The target is a helix-turn-helix domain-containing protein from Flavobacteriales. An antibody Fv meets it at a site made of the N-terminal tail, the helix that follows, and neighbouring loops and helices.

Target sequence: MMIEFISITERIQYIIDNQYNENQKKFAESIGFSPQVVSNIVSGRKSKPSFDVLNAIISTNDDINARWLLTGKGEILKQEQPKQEVANIDYKEKYYKALEKNTELHERIDALQQKLLDSASNMEDNMNRSVG

Starting Fv: VH: EVQLVQSGAEVKKPGASVKVSCKASGYKFKNHPIHWVRQAPGQGLEWIGGIRPRFGEAFYRRKFQGRVTMTADTSTSTVYMELSSLRSEDTAVYYCARVAPVGNVLDYWGQGTLVTVSS VL: DVQVTQSPSSLSASVGDRVTITCRSSESIDPDDPYSFLSWYLHKPGKAPQLLIYEISNRASGVPDRFSGSGSGTDFTLTISSLQPEDFATYYCQQTTPSSLTFGQGTKVEIK

A model of the two together, with the target as the first chain:
């Protein structure tokens, strides 16, 4: 089972609540998307926000640390003005790398569980055979 | 000021259930998962599971799967953990704790609830 | 499953001593992995645990600068540069990976 403490959806909701006084409509308008797009993201119906939405959030909220939004690491707010190209290039790749890692680790967990089951079967077989 | 206030100590017999409450204040309850950690006498800290209040989504350590249920009441900003089929080894102090927005850490903890399981 | 092992299990030290506690993970922690984190907590009897260090080396709010964390790969340390009377406690490292959330077994620090 994958353990996620704070998801990107929860981090987006954190921005809405603290920077937009819980007003989803104002947030959506500020980033240039419909209220329905934002509602789909935060309701969980669309579990992964698109790059265009993420880019718009970062561009509009220049005091938000893009690394934190995309990965959960680092401070929420930054002290300097953001540079657009840094947010677009580096953090997009980190986001998709994290999604790919999730899938890879899930497959590894399944494989390890199967090896444990095979090990238990081999131990049983060896016991039965060797009694001789 | 962030606070997590838990319900009081409980004494239970083996086979019973216990339900511990954790009331949050001082922050936006729906924005932070709450996890449960216990410490049995003479033992270290043991993670039990957690809940995302916004969606009511709970997740449990496999050891407790089938015996633990976590729920959230957003109208009272309260999380509950119910542990069933109690055994003597479930005697412990149970803590609720809030997940910080960074670091995958537990930044604010409740005061703890002693649950004693004895014949 | 990822395991986290602390060393030592207990120690005694005098006020003013430098104390080092180690935490060893069975799997390497990649700082760019959004799902792998290492942190340190302090726990005194009768009190709730308290966060000390997150993301290997960052002090939590209100934590004195005598506490520092370091490490990489599988080996991590918590250092108390000058032990104070209020520092007697059990210290836990915690690792989170996609498959596990694990506390170390704890290190009890006793003041002589």
């Amino acid at each position: 089972m994958m353990i996620e403490f704070i998801s990107i959806t929860e981090r987006i909701q954190y921005i809405i609540d603290n920077q937009y006084n819980e007003n989803q409509k104002k947030f959506a308008e500020s980033i240039g998307f419909s209220p329905q797009v934002v509602s789909n993201i935060v309701s969980g119906r669309k579990s992964k926000p698109s790059f265009d939405v993420l880019n718009a959030i970062i561009s509009t909220n220049d005091d938000i640390n893009a690394r934190w939004l995309l990965t959960g690491k680092g401070e929420i707010l930054k002290q300097e003005q953001p540079k657009q190209e840094v947010a677009n290039i580096d953090y997009k790749e980190k986001y998709y790398k994290a999604l790919e890692k999730n899938t890879e680790l899930h497959e590894r967990i399944d494989a390890l569980q199967q090896k444990l089951l095979d090990s238990a079967s081999n131990m049983e077989d060896n016991m039965n055979r060797s009694v001789g | 000021e962030v606070q997590l206030v838990q319900s009081g100590a409980e004494v239970k017999k083996p086979g019973a259930s216990v339900k511990v409450s954790c009331k949050a204040s001082g922050y936006k309850f729906k924005n932070h998962p709450i996890h449960w950690v216990r410490q049995a006498p003479g033992q270290g800290l043991e993670w039990i599971g957690g809940i995302r209040p916004r969606f009511g989504e709970a997740f449990y350590r496999r050891k407790f799967q089938g015996r633990v249920t976590m729920t959230a009441d957003t109208s009272t900003s309260t999380v509950y953990m119910e542990l069933s089929s109690l055994r003597s080894e479930d005697t412990a102090v149970y803590y609720c704790a809030r997940v910080a927005p960074v670091g995958n850490v537990l930044d604010y903890w409740g005061q703890g609830t002693l649950v004693t399981v004895s014949s | 499953d990822v395991q986290v092992t602390q060393s030592p299990s207990s120690l005694s030290a005098s006020v003013g001593d430098r104390v080092t506690i180690t935490c060893r993970s069975s799997e390497s922690i990649d700082p760019d992995d959004p799902y792998s984190f290492l942190s340190w907590y302090l726990h005194k009897p009768g009190k709730a645990p308290q966060l000390l260090i997150y993301e290997i080396s960052n002090r939590a709010s209100g934590v004195p600068d005598r506490f520092s964390g370091s490490g990489s790969g599988t080996d991590f340390t918590l250092t108390i540069s000058s032990l104070q009377p209020e520092d007697f406690a059990t210290y836990y490292c915690q690792q989170t990976t996609p498959s596990s959330l694990t506390f170390g077994q704890g290190t009890k620090v006793e003041i002589k």

All structures here are computer models, and every effect on binding is predicted by scoring them, not measured. Numbering runs sequentially along each chain. Binder residues are marked VH or VL, and unmarked residues belong to the target. Each step mutates the template, the best design so far.

What happens when VH F59L and VL Y35L/S100K replace residues that lie against Met1 and Ala98 and graze Ile3, respectively? The variant scores below the template. It has no reliable bound structure, so contacts cannot single out a cause.

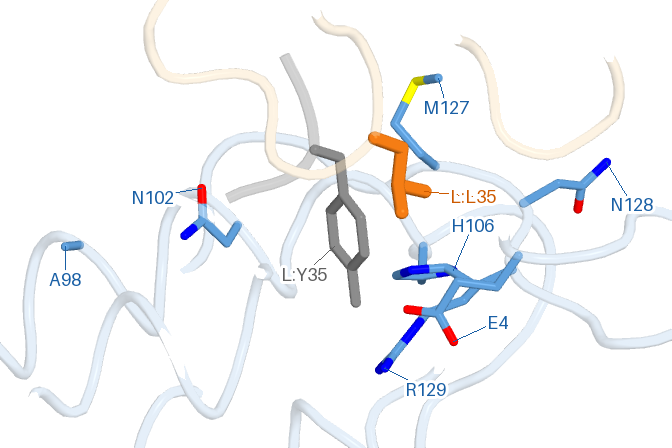
VL Y35L near Ala98 and Asn102, with the old side chain gray, the new one orange and target residues blue. These views use one predicted model apiece and draw its polar contacts as dashes; the text counts only contacts that most of the models share.

How do VH P33I/F55T and VL P98Y fare? VH Pro33 rests on Ile6 and VH Phe55 on Ser43, while VL Pro98 touches Met2 and Leu105 and shares a backbone hydrogen bond with Ile3. Together the mutations are predicted to be harmless. VH Ile33 meets Phe5 and Glu10, VH Thr55 meets Gly44, and VL Tyr98 keeps the packing without the bond. Gains and losses may cancel, and the template stays.

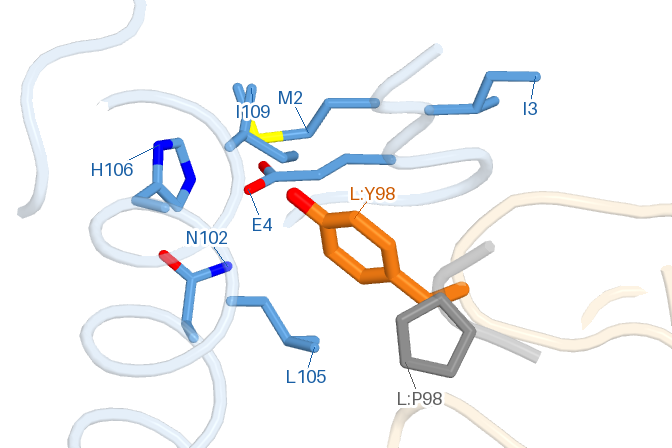
VL P98Y beside Met2, Ile3 and Leu105.

What about VH R54W/F59M with VL D33S? VH Arg54 touches Gln13 and forms a salt bridge with Asp17, VH Phe59 covers Met1, and the VL Asp33 backbone bonds to Lys73. This scores level with the template and is set aside. VH Trp54 finds no lasting partner, VH Met59 reaches Ile3 and Phe5, and VL Ser33 keeps the bond, which needs only its backbone.

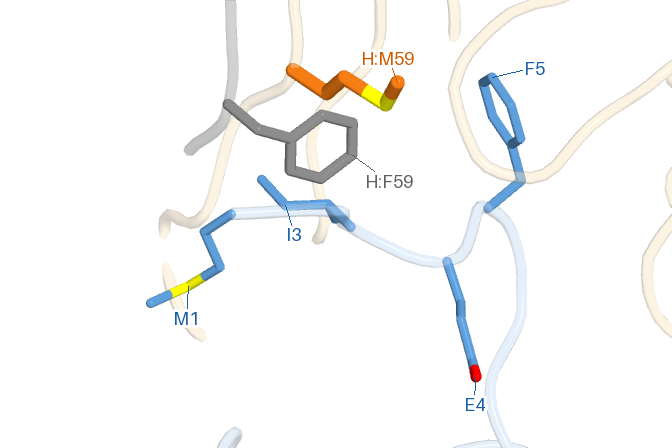
VH F59M among Met1, Ile3 and Phe5.

Does VL S100T, adding a methyl group to a serine that grazes Ile3, make a difference? The score hardly moves, and the template stands. Threonine touches Ile3 just as lightly, so the methyl probably buries little surface.

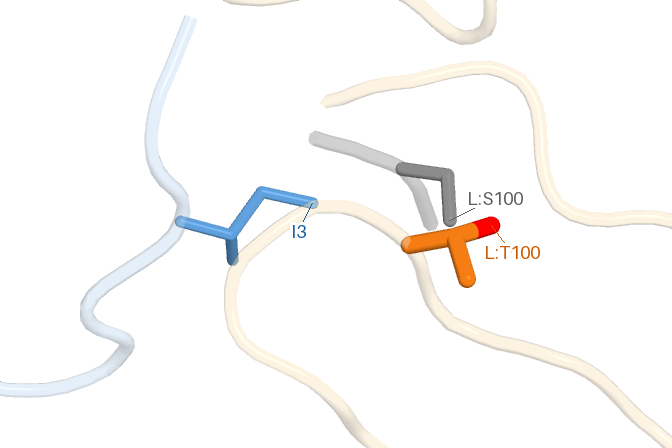
VL S100T next to Ile3.

What if VL P98E puts a charge where proline contacts Met2, Ile3 and Leu105? It is predicted to be harmless, though it is not kept. Glutamate gives up the packing but retains the backbone bond to Ile3, suggesting that the ring is dispensable.

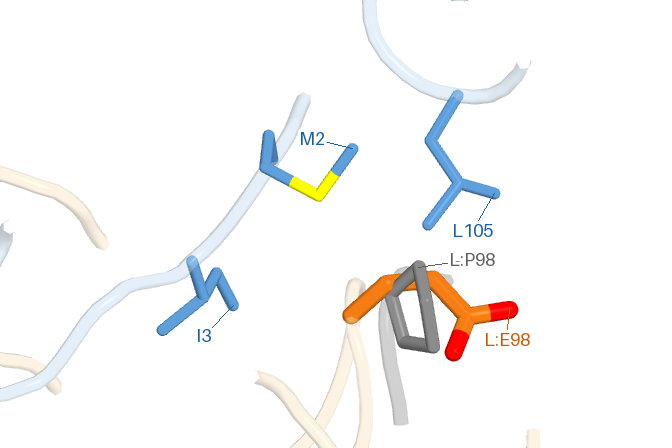
VL P98E with Met2, Ile3 and Leu105.

VH Arg52 lies against Glu4, bonds to the backbone of Glu4 and Phe5, and forms a salt bridge with Glu10. What does VH R52S do? It scores above the template and takes its place. Serine only brushes Glu10, but VH Phe55 gains Thr9, and the backbones of VL Asp30 and VL Pro31 bond to Lys73 and Arg67, respectively. Removing a bulky side chain may let other loops settle closer.

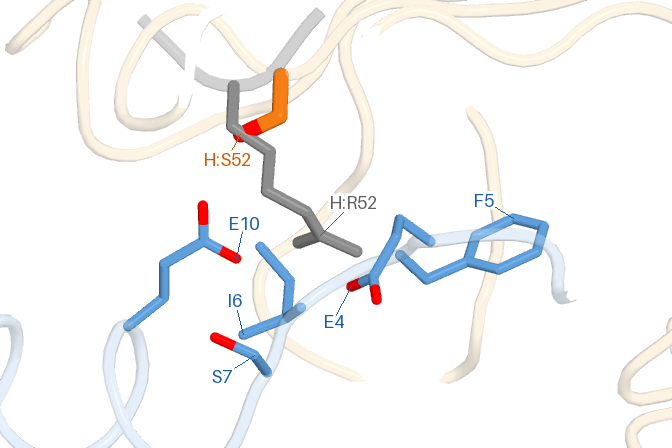
VH R52S near Glu4, Phe5 and Glu10.

How does VL S99N, at another serine skimming Ile3, compare? It scores about even and is not carried forward. Asparagine brushes Met1, Met2 and Ile3, probably too lightly to matter.

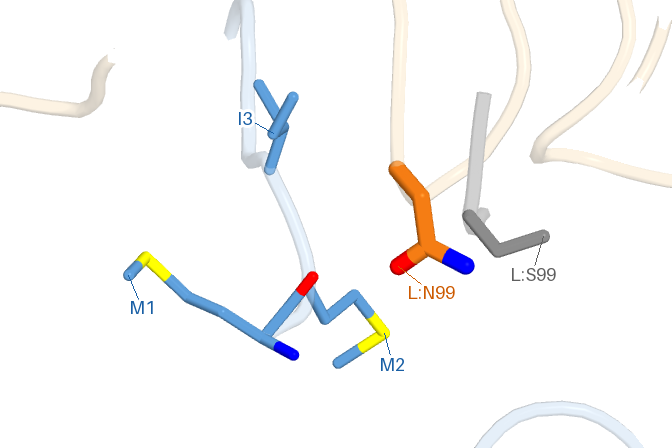
VL S99N beside Met1, Met2 and Ile3.

What follows from VH H32Y/E57I, given that the histidine contacts and hydrogen-bonds to Tyr14 and the glutamate pairs with Lys46? This step is predicted to be harmful. No dependable complex emerges; crowding by tyrosine or loss of the salt bridge could be responsible.

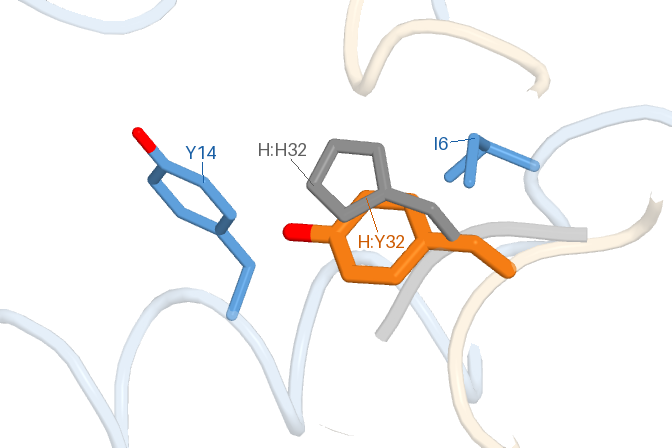
VH H32Y near Ile6 and Tyr14.

Where do VH R54E and VL Y35N/S36T lead? VH Arg54 touches Gln13, VL Tyr35 now lies against Met2 and hydrogen-bonds to Asn102, and the VL Ser36 backbone bonds to Lys73. The result scores far below the template. Its placement is uncertain. An acid near Asp17 might be repelled, but no mutation is tested alone.

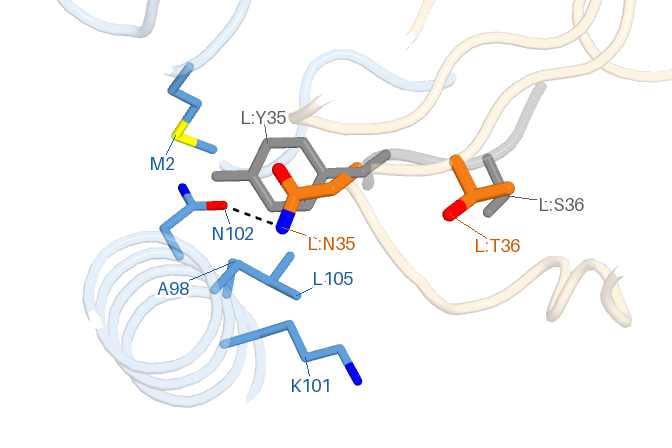
VL Y35N/S36T near Met2, Lys101 and Asn102.

What of VH N31L/H32P with VL Y35E? VH Asn31 touches Tyr14 and bonds to Asp17, VH His32 bonds to Tyr14, and VL Tyr35 contacts Met2 and Asn102. The combination is predicted to be helpful and becomes the template. VH Leu31 merely grazes Glu10, and the other new residues lack stable contacts. Elsewhere, VH His35 bonds to the Glu4 backbone and VH Arg54 to Gln13. Proline may reshape its loop, but the local contacts do not explain the gain.

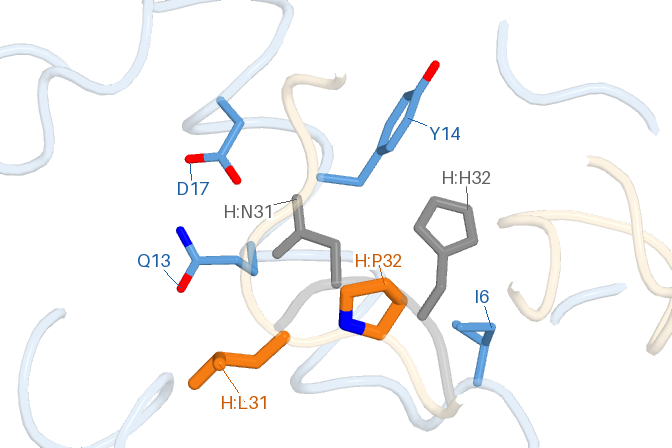
VH N31L/H32P with Gln13, Tyr14 and Asp17.

VH Pro32 has no regular partner on the target, so what does VH P32L change? The variant scores far below the template. Leucine scarcely reaches Ile6, VH Arg54 loses its bonds to Gln13 and Val42, and VH Phe59 leaves Ile3. Proline restricts the backbone, so its likely job is holding the loop in shape.

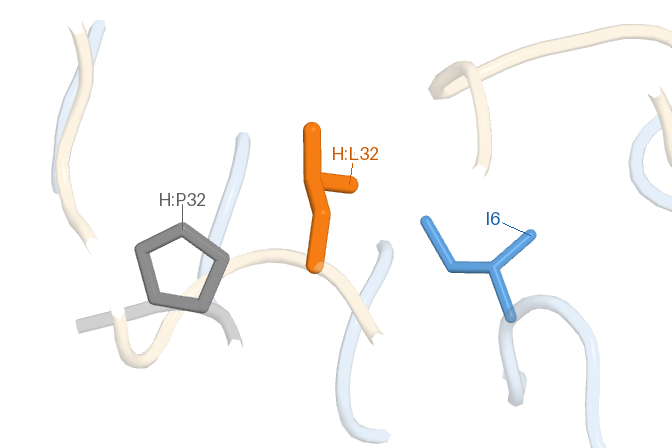
VH P32L beside Ile6.

How does VL P31E/S100G do, where the proline's backbone bonds to Lys73 and the serine skims Ile3? It scores above the template, and both mutations are kept. VL Glu31 preserves the bond, and VL Gly100 lightly touches Ile3 and Phe5. VH Pro33 and VH Ser52 now engage Glu10, and VH Phe55 reaches Ser7. Added flexibility from either mutation may let the Fv seat itself better.

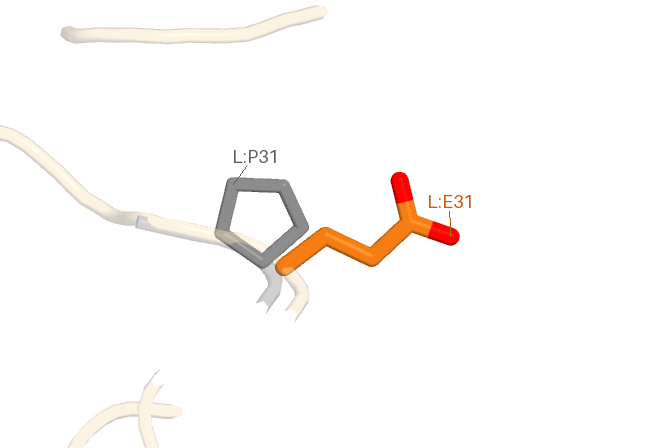
VL P31E, with the old binder laid onto the new pose and no target residue near enough to draw.

What comes of VH F29N, at a ring lying against Ile6, Glu10 and Tyr14? It is predicted to be very harmful. The variant cannot be placed with confidence, and a small polar amide probably cannot replace the ring's broad packing.

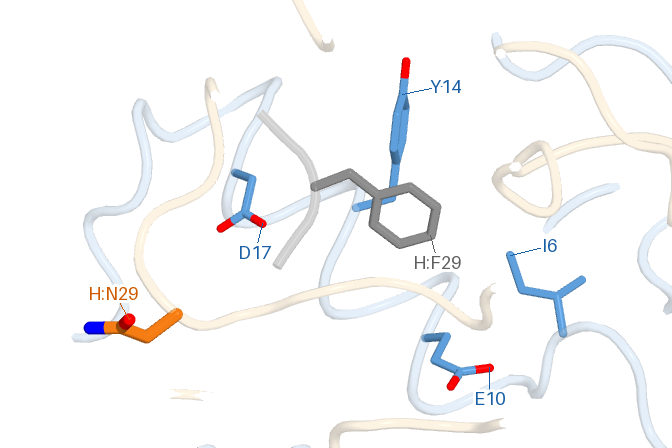
VH F29N laid onto the earlier pose, near Ile6, Glu10 and Tyr14.

VL Glu31 meets Lys73 through its backbone, and VL Phe37 packs against the same lysine. How does VL E31W/F37W compare? It scores far below the template. VL Trp31 reaches Arg67 and VL Trp37 covers Gly72 and Lys73, but VH Lys28 loses its bonds to Asn18 and Asn21, and VH Phe29 leaves Ile6. The extra bulk may shift the whole Fv.

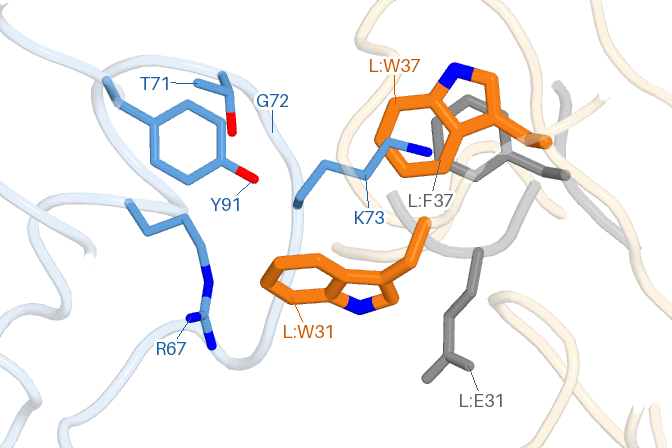
VL E31W/F37W near Arg67, Gly72 and Lys73.

What happens with VH N104Y and VL E35D, when the asparagine rests on Phe5 and the glutamate now forms a salt bridge with Lys101? The pair is predicted to be strongly harmful. No trustworthy pose results. Tyrosine may crowd Phe5, or the shorter acid may miss Lys101.

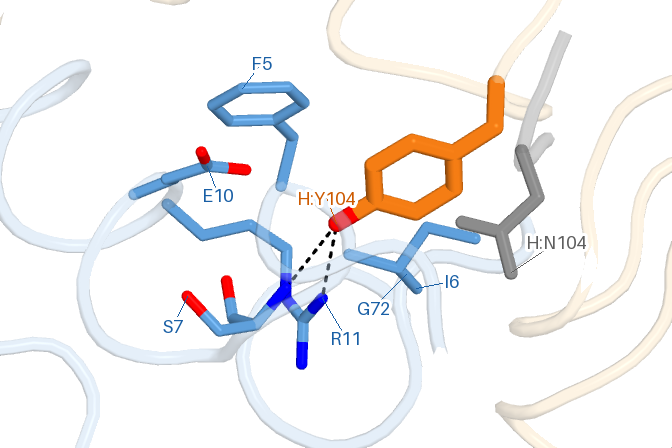
VH N104Y near Phe5, Ile6 and Arg11.

And VL G100R, at the glycine that brushes Ile3 and Phe5? This scores far below the template. Arginine only grazes Phe5, while VH Lys28 and VH Phe29 again lose contacts. Serine, threonine and glycine are all tolerated here, whereas lysine was part of a losing step, so a long, positive side chain seems ill suited.

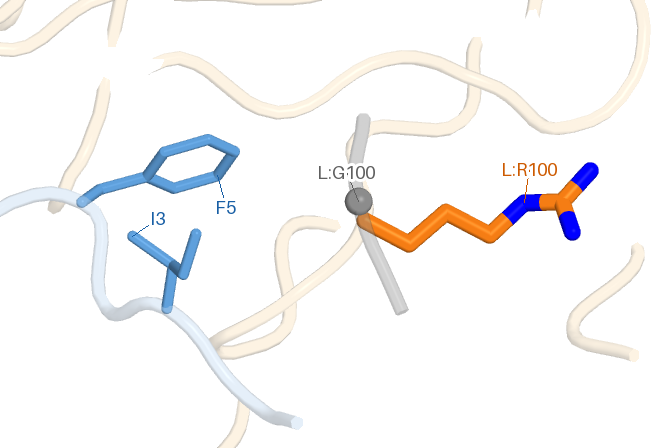
VL G100R beside Ile3 and Phe5.

What does VL F37Y/E55Q do, where both residues flank Lys73 and the glutamate bonds to the Gly74 backbone? The step is predicted to be very harmful. VL Tyr37 still touches Lys73, but VL Gln55 loses the bond and only skims the loop. Removing a negative charge beside lysine is a plausible cause, though the added hydroxyl may contribute.

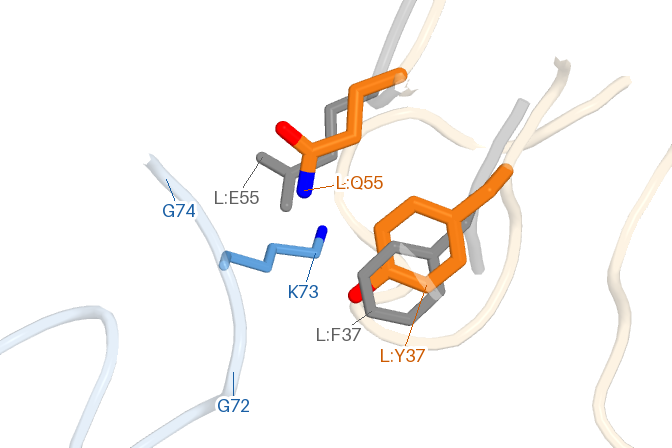
VL F37Y/E55Q with Gly72, Lys73 and Gly74.

The best design carries VH N31L/H32P/R52S and VL P31E/Y35E/S100G. It scores far above the start, and its interface is predicted with moderate confidence.

Final Fv: VH: EVQLVQSGAEVKKPGASVKVSCKASGYKFKLPPIHWVRQAPGQGLEWIGGISPRFGEAFYRRKFQGRVTMTADTSTSTVYMELSSLRSEDTAVYYCARVAPVGNVLDYWGQGTLVTVSS VL: DVQVTQSPSSLSASVGDRVTITCRSSESIDEDDPESFLSWYLHKPGKAPQLLIYEISNRASGVPDRFSGSGSGTDFTLTISSLQPEDFATYYCQQTTPSGLTFGQGTKVEIK

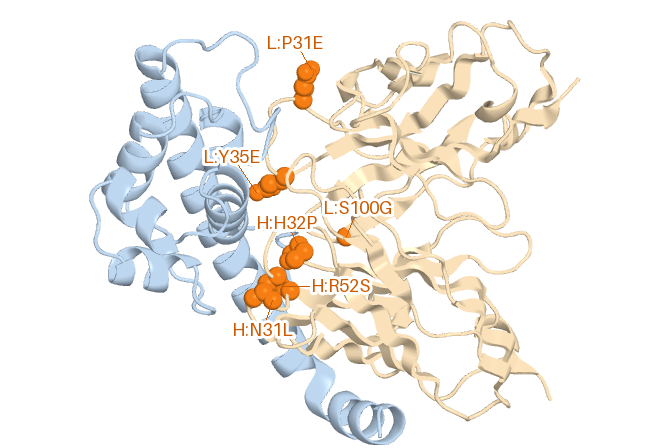
The final complex, with the target pale blue, the binder pale orange and side chains that differ from the start as orange spheres.

The predictions favor a binder that covers the target's hydrophobic tail and adjoining helix. VH His35, VH Val99, VH Asn104, VL Thr96 and VL Leu101 surround Phe5, while VH Trp47 and VH Phe59 cover Ile3. Single mutations give the clearest preferences: an aromatic ring at VH 29 against Ile6 and Tyr14, proline at VH 32, serine rather than arginine at VH 52, and a small residue at VL 100.

Around this core, the favored design places acids by the target's basic residues: VH Glu57 at Lys46, VL Asp32 at Arg67, VL Glu35 at Lys101 and VL Glu55 at Lys73, which is also held by VL Phe37 and backbone bonds. The predictions argue against asparagine at VH 29, leucine at VH 32 and arginine at VL 100. Less certainly, since those mutations came in groups, they discourage enlarging VH 104 or VL 37, reversing the charge at VH 54 and neutralizing VL 55.